The target is a DUF4142 domain-containing protein from an unclassified Roseivirga.

Target sequence: MTLVQAQSNKEAEADSVVFFYASLKMRGGLNVVSPIDSVSLPKKGIKQELFKLNASNRLRFVKFAQKELGDPTLSAKINNRTNILEANGDLRQLKSDLDKFLSQNKGNVYNLLNFIFTKPGGEKALKKETRYE

Starting minibinder: MRKRVFITILVLVEDDGKEHHVPLPAEASGVTSREARRLVRAGRRLARALARSGLVKEVDEQTMVEDD

Co-folded model of the target and the binder:
Amino acid sequence: MTLVQAQSNKEAEADSVVFFYASLKMRGGLNVVSPIDSVSLPKKGIKQELFKLNASNRLRFVKFAQKELGDPTLSAKINNRTNILEANGDLRQLKSDLDKFLSQNKGNVYNLLNFIFTKPGGEKALKKETRYE
Amino acid sequence: MRKRVFITILVLVEDDGKEHHVPLPAEASGVTSREARRLVRAGRRLARALARSGLVKEVDEQTMVEDD
């Protein structure tokens, strides 16, 4: 199914660019923050895609912070629903939110300038029985 | 009311001195609230079992439940 599927996918797969950063308040009070990054996500299912982005990066973020700060015991209060991402479709709004956060926590923020998110490779149509290895 | 459940168990493995983060995703839709709770609990049990197994360095388990 080439043409019919392509027409359907075009209408359903309208993409949206989402801007985001990660932040996490570590035990002891220090906030660690990533750079702002972006990803192109289908508008349909964007909440699920943001969940996957969070899930793929949360532990990586904590481990990166531990290494960068030289403290392997550095930890945060995290449960199975904790979201580290702040996301917005409007970059100006996200920058404003971040600037406000930095101002409110001045002296208690560490910027993880070199943290790189693992992001979806690009849109892919079907992933039936693929298990992540 | 029907629910949709997303579970990701992220495992940290070490291979040849390098750390790898491997997501193990699972999804179910069209389930009842009771079934959703059972699935969430099962995912947590699997994550704990993996953490205790000695086969992985670290485990980070995450869930999302939404109305279907």
């Amino acid at each position: 199914m080439t043409l019919v599927q392509a027409q359907s996918n075009k209408e359903a797969e309208a993409d949206s660019v989402v801007f985001f950063y990660a932040s996490l308040k570590m035990r002891g009070g220090l906030n660690v923050v990533s750079p702002i990054d972006s990803v192109s996500l289908p508008k349909k299912g964007i909440k699920q895609e943001l969940f996957k982005l969070n899930a793929s990066n949360r532990l990586r973020f904590v481990k990166f912070a531990q290494k960068e700060l030289g403290d392997p015991t550095l930890s945060a209060k995290i449960n199975n629903r904790t979201n580290i991402l702040e996301a917005n479709g409007d970059l100006r709004q996200l920058k404003s939110d971040l600037d406000k956060f930095l101002s409110q926590n001045k002296g208690n923020v560490y910027n993880l300038l070199n943290f790189i998110f693992t992001k979806p490779g690009g849109e892919k149509a079907l992933k039936k029985e693929t298990r992540y290895e | 009311m029907r629910k949709r459940v997303f579970i990701t168990i992220l495992v940290l493995v070490e291979d040849d001195g390098k750390e790898h983060h491997v997501p193990l995703p699972a999804e179910a839709s069209g389930v009842t609230s009771r079934e959703a709770r059972r699935l969430v609990r099962a995912g947590r049990r699997l994550a704990r079992a993996l953490a205790r197994s000695g086969l992985v360095k670290e485990v980070d388990e995450q869930t999302m439940v939404e109305d279907d």

All structures and binding effects here are predicted by computation; none comes from an experiment.

What does V22S do to the starting binder?

Prediction: It is predicted to impair binding. Neither side chain holds a steady contact with the target, so the interface offers no explanation. Valine suits strands better than serine and may support the binder's second strand. The starting design remains the current lead.

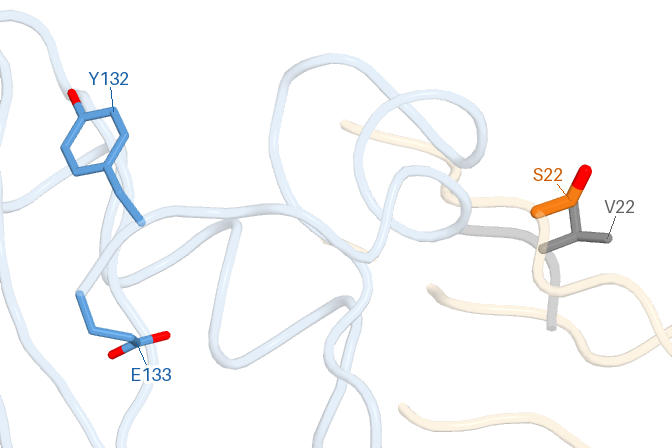
V22S near target Y132 and E133, with the old side chain gray, the new one orange and target residues blue. In every panel, a dashed line is a polar contact in that particular model; the text counts only contacts that most of the models share.

How does H21G+V22K+T63S compare?

Prediction: Computed binding goes down. Binder H21 rests against target L59 and R60, whereas glycine only grazes target T130, and binder L12 now meets L59. Binder S63 keeps the hydrogen bonds to target N80 but loses threonine's packing, while K22 finds no partner. Lost packing is a plausible cause, though no single change can be blamed.

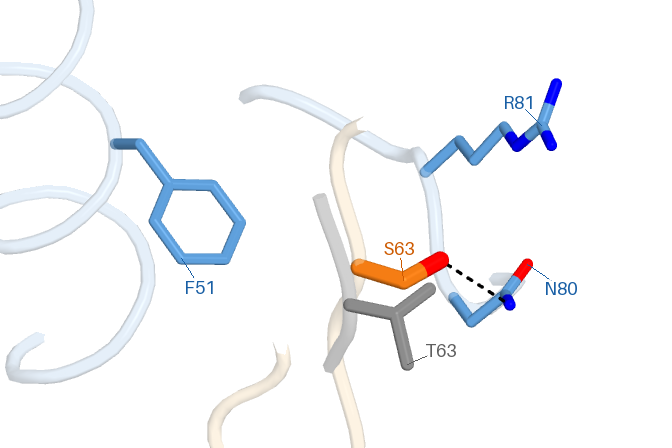
T63S beside target F51, N80 and R81.

What follows from E66V, on the third strand?

Prediction: It is predicted to be very damaging. Binder E66 forms a salt bridge with target K47 and a hydrogen bond with Q48. Valine can supply neither, which may be why no reliable bound arrangement emerges.

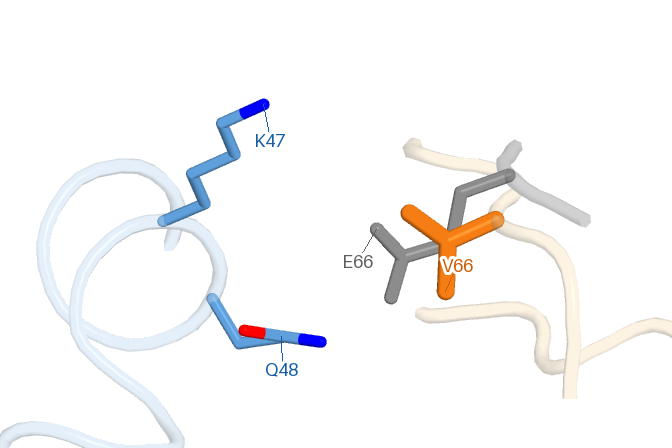
E66V with target K47 and Q48.

What about H21F?

Prediction: This change is predicted to improve binding. Phenylalanine keeps histidine's packing against target L59 and R60 and extends it to K63. A nonpolar ring probably suits the leucine and the hydrocarbon stems of those basic residues. Binder E19 also gains a salt bridge to target K67, while binder L10 leaves L59. H21F joins the current lead.

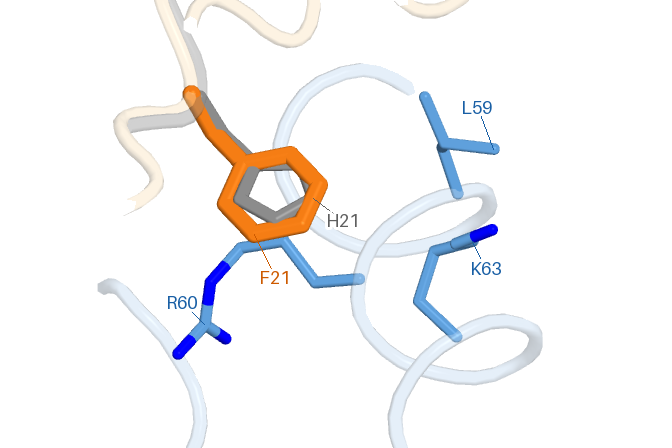
H21F with target L59, R60 and K63.

How does the current lead respond to L12E+F21Y+E58R?

Prediction: Computed binding drops sharply. Binder E12 trades leucine's packing on target K63 for a salt bridge, but R58 replaces the binder's existing bridge to that lysine with a nearby positive charge. Binder Y21 loses touch with K63, and the bridge from binder E19 to target K67 disappears, although binder E61 gains a hydrogen bond to target N80. Repulsion and lost contacts may both contribute.

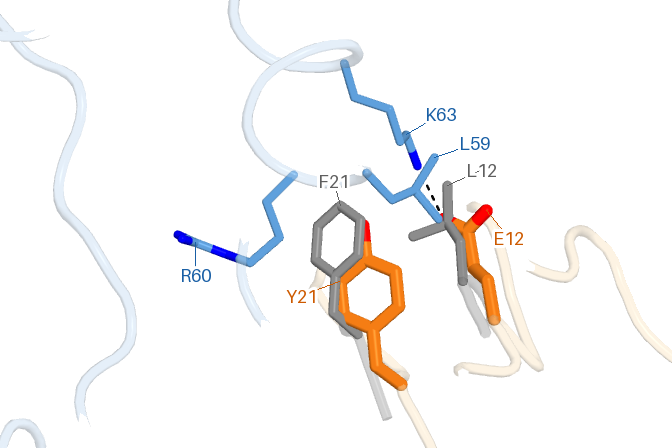
F21Y and L12E with target L59, R60 and K63.

What is the effect of D60R?

Prediction: The variant is predicted to bind far worse and has no dependable pose. Binder D60 pairs with target R58 and lies against L59. Reversing its charge presumably turns attraction into repulsion.

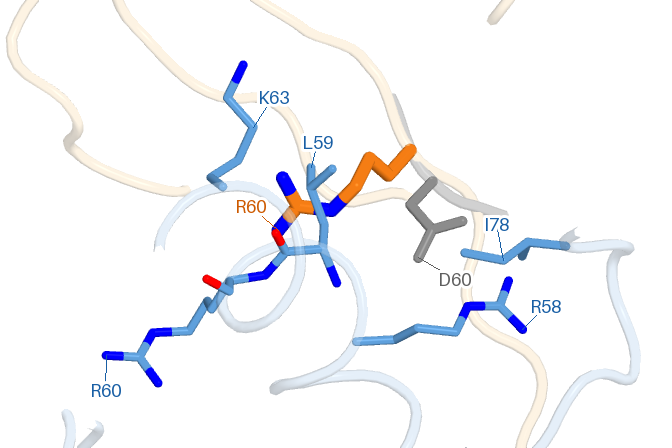
D60R, overlaid on the earlier pose, near target R58, L59 and I78.

What happens with K18H?

Prediction: It is predicted to be harmless, with no clear benefit. Neither residue engages the target steadily from this spot on the second strand. The current lead keeps K18.

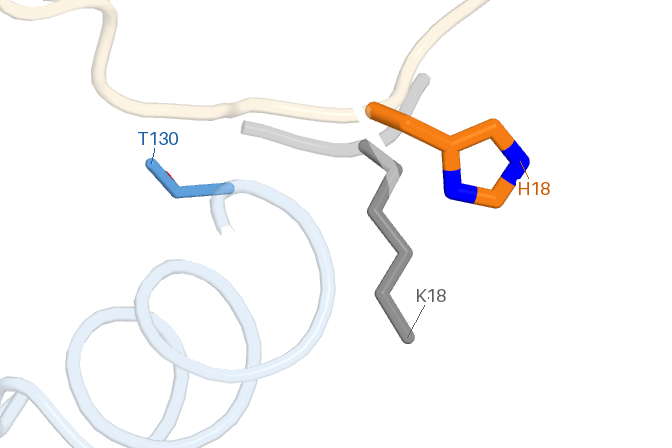
K18H near target T130.

And E19Y, one position along?

Prediction: It is predicted to impair binding severely, leaving the placement uncertain. Tyrosine lacks the charge that pairs binder E19 with target K67, suggesting that this salt bridge helps anchor the second strand.

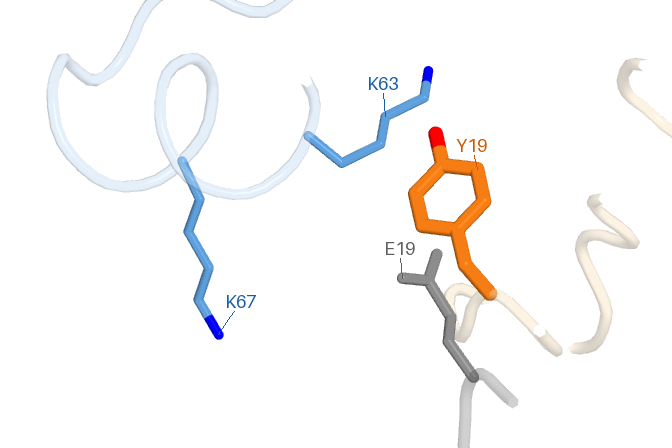
E19Y with target K63 and K67.

How does M64Q fare?

Prediction: Computed binding falls a long way, and no convincing complex forms. Binder M64 nestles against target K47, Q48 and F51. Glutamine is similar in length, but its polar amide is probably a poor substitute for methionine's greasy tip beside F51.

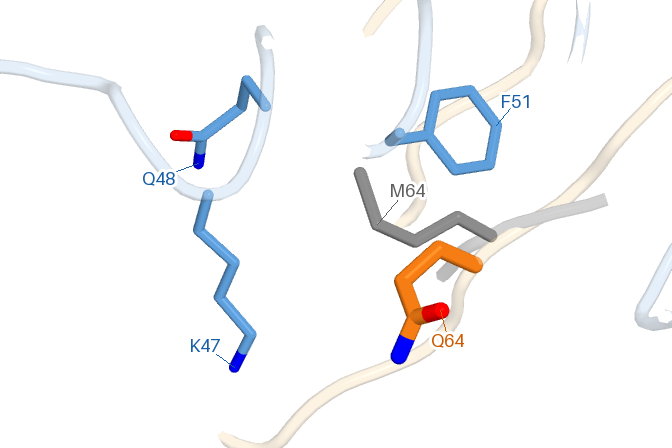
M64Q with target K47, Q48 and F51.

What does E58L bring?

Prediction: It is predicted to be highly harmful, with no trustworthy pose. Binder E58 both touches target L59 and forms a salt bridge with K63. Leucine could offer packing but no charge, so the acid seems to matter, consistent with the trial containing E58R.

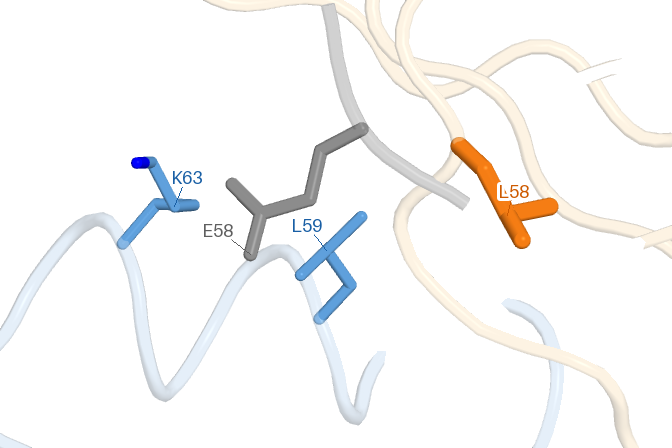
E58L, overlaid on the earlier pose, with target L59 and K63.

What comes of D60Y?

Prediction: This variant is predicted to bind much worse, and its position on the target is unresolved. Tyrosine and arginine both remove the binder's salt bridge to target R58, and both add bulk beside L59. Either effect could underlie the preference for aspartate.

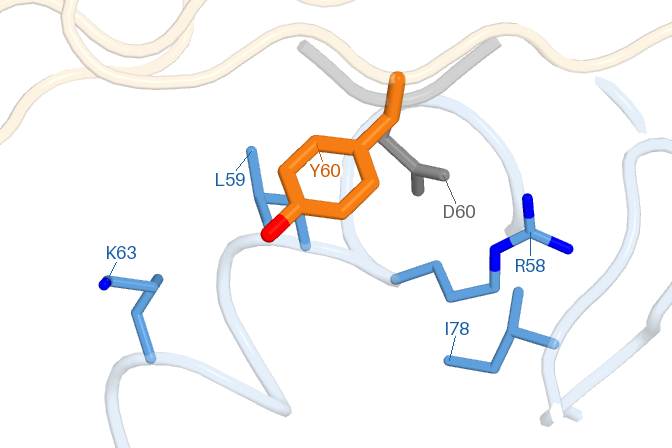
D60Y, overlaid on the earlier pose, near target R58, L59 and I78.

How does T8F, on the first strand, compare?

Prediction: It is predicted to be advantageous. Binder T8 lies against target F51 and A55; phenylalanine keeps these contacts and reaches S56 too. The ring probably covers this stretch of helix more fully. The current lead now carries T8F+H21F.

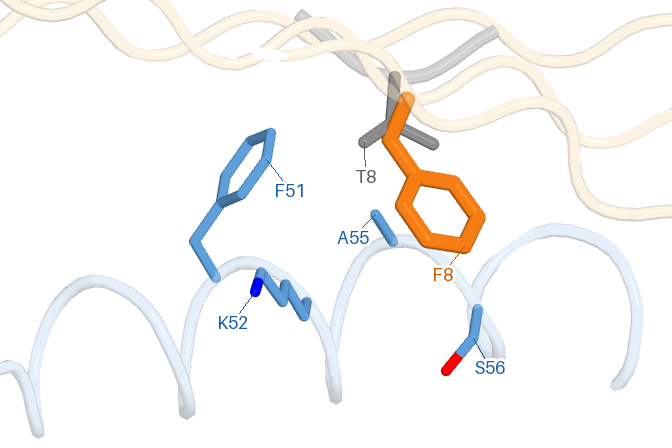
T8F with target F51, A55 and S56.

What does L10F do?

Prediction: Computed binding goes down steeply. Binder L10 now sits against target S56, and phenylalanine adds L59 and R60, so the contacts alone do not explain the loss. The ring might crowd a patch that binder F21 already occupies.

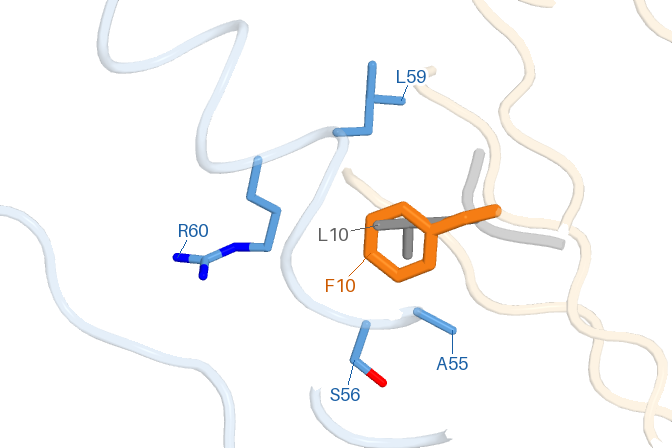
L10F with target S56, L59 and R60.

What is the result of H20Y?

Prediction: It is predicted to be tolerated, leaving binding about the same. Neither ring makes lasting contact with the target, and the current lead is unchanged.

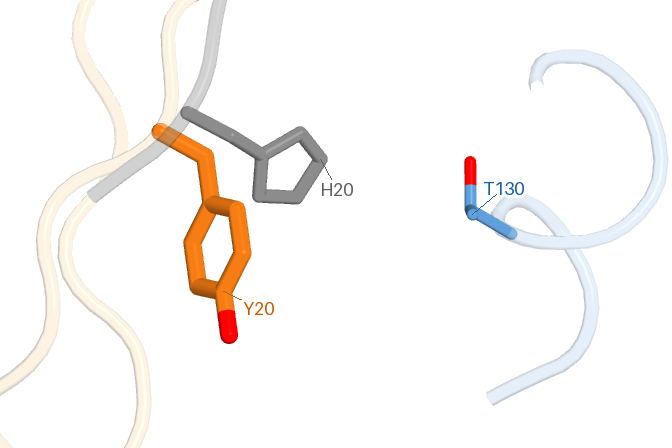
H20Y near target T130.

How does D15E+E19V+F21V fare?

Prediction: The combination is predicted to be very damaging and yields no reliable pose. Binder D15 has no steady partner to lose, but the valines remove the acid facing target K67 and the ring covering L59, R60 and K63. Those are the likelier causes, though this trial cannot separate them.

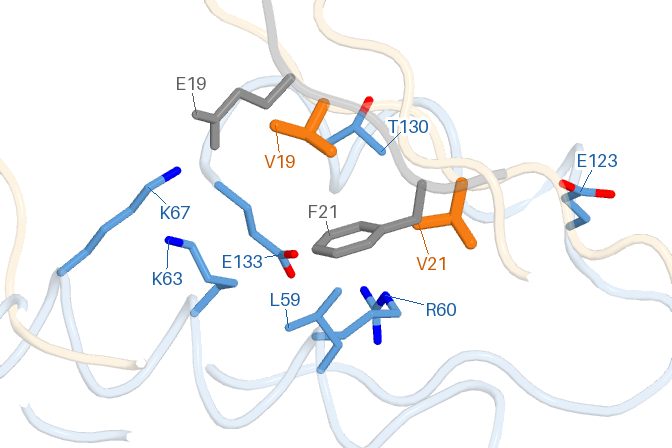
F21V and E19V, overlaid on the earlier pose, near target L59, R60, K63 and K67.

What about V59I?

Prediction: Computed binding is essentially unchanged. Binder V59 makes no steady contact, and the longer isoleucine merely brushes target L59, while binder E58 adds packing against target K63. These additions apparently count for little, and V59 stays.

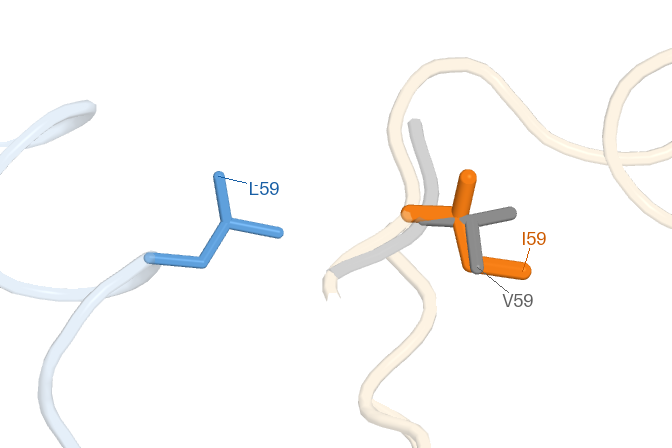
V59I beside target L59.

What follows from F6L+F21L+P23D?

Prediction: Together they are predicted to impair binding greatly. Binder L6 still meets target Q48 and F51, but L21 no longer reaches target K63, and position 23 remains without a partner. The binder shifts, separating its L10 from target S56 and its E19 from target K67. Smaller side chains may seat it less well, or losing proline may alter the strand.

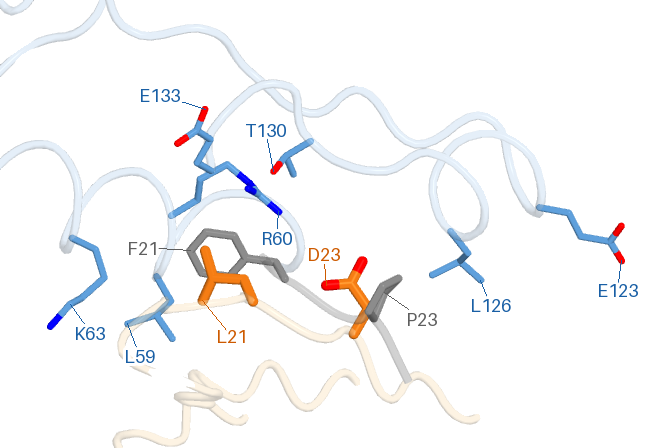
F21L and P23D near target L59, R60, K63 and T130.

How does L10F+E19R+F21Q compare?

Prediction: It is predicted to bind far worse, with no credible placement. Binder R19 brings positive charge where glutamate paired with target K67, and Q21 puts a polar amide where the ring covered target L59, R60 and K63. L10F is already very harmful alone in the predictions, so the share of the other changes is unknown.

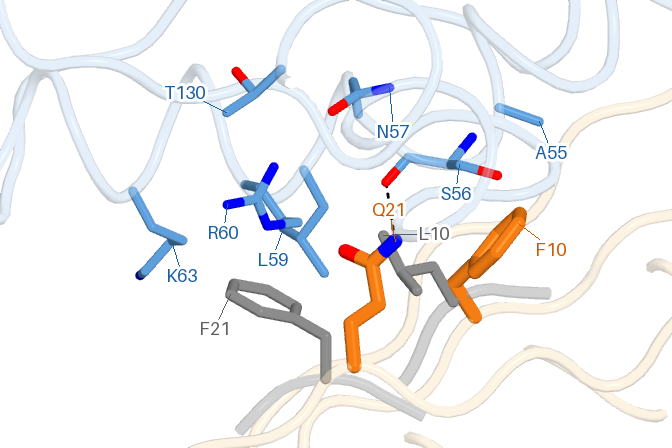
F21Q and L10F near target S56, L59, R60 and K63.

What happens with F8H+H20V+Q62N?

Prediction: The combination is predicted to be helpful. Binder H8 keeps a ring against target F51 and A55 and turns packing on S56 into a hydrogen bond. Binder N62 retains glutamine's contacts with target F51, A55 and N54, and hydrogen-bonds to R58 instead of packing on it. Binder V20 has no steady partner.

Elsewhere, binder E58 and E61 gain packing on target K63 and N80, respectively, and binder E66 regains its salt bridge to target K47. Better matching of polar groups may explain the improvement, but no change earns the credit alone. All are carried forward.

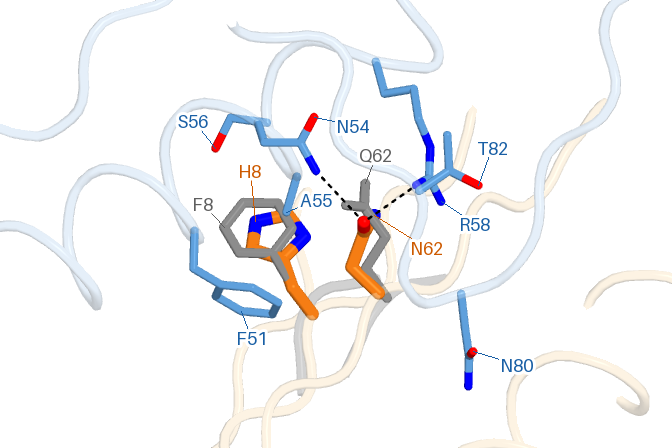
Q62N and F8H with target F51, N54, A55, S56 and R58.

The best design differs from the start by T8H+H20V+H21F+Q62N and is predicted to bind far better, with a confidently modelled interface.

Final sequence: MRKRVFIHILVLVEDDGKEVFVPLPAEASGVTSREARRLVRAGRRLARALARSGLVKEVDENTMVEDD

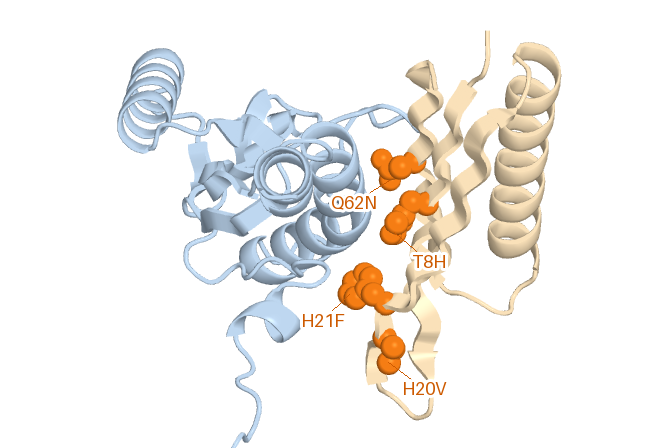
The final complex, with the target pale blue, the binder pale orange and side chains that differ from the start as orange spheres.

The predictions favor a binder that covers the target's nonpolar helical surface and pairs acids with the surrounding positive charges. Around target F51 and A55, that means nonpolar M64, supported by F6, and a ring at binder position 8. Over target L59, R60 and K63, phenylalanine is the favored residue at binder position 21. Binder E19, E58, D60 and E66 supply the acids for target K67, K63, R58 and K47, respectively.

In the final model, binder H8 hydrogen-bonds to target S56, N62 to target N54 and R58, and T63 to the target loop at N80, partly through the backbone. Binder positions 18, 20 and 59 tolerate the changes tried. The predictions argue against removing or reversing the paired acids, putting a polar residue at binder position 64, enlarging L10 to phenylalanine, or replacing V22 with serine, even though that valine has no steady contact with the target.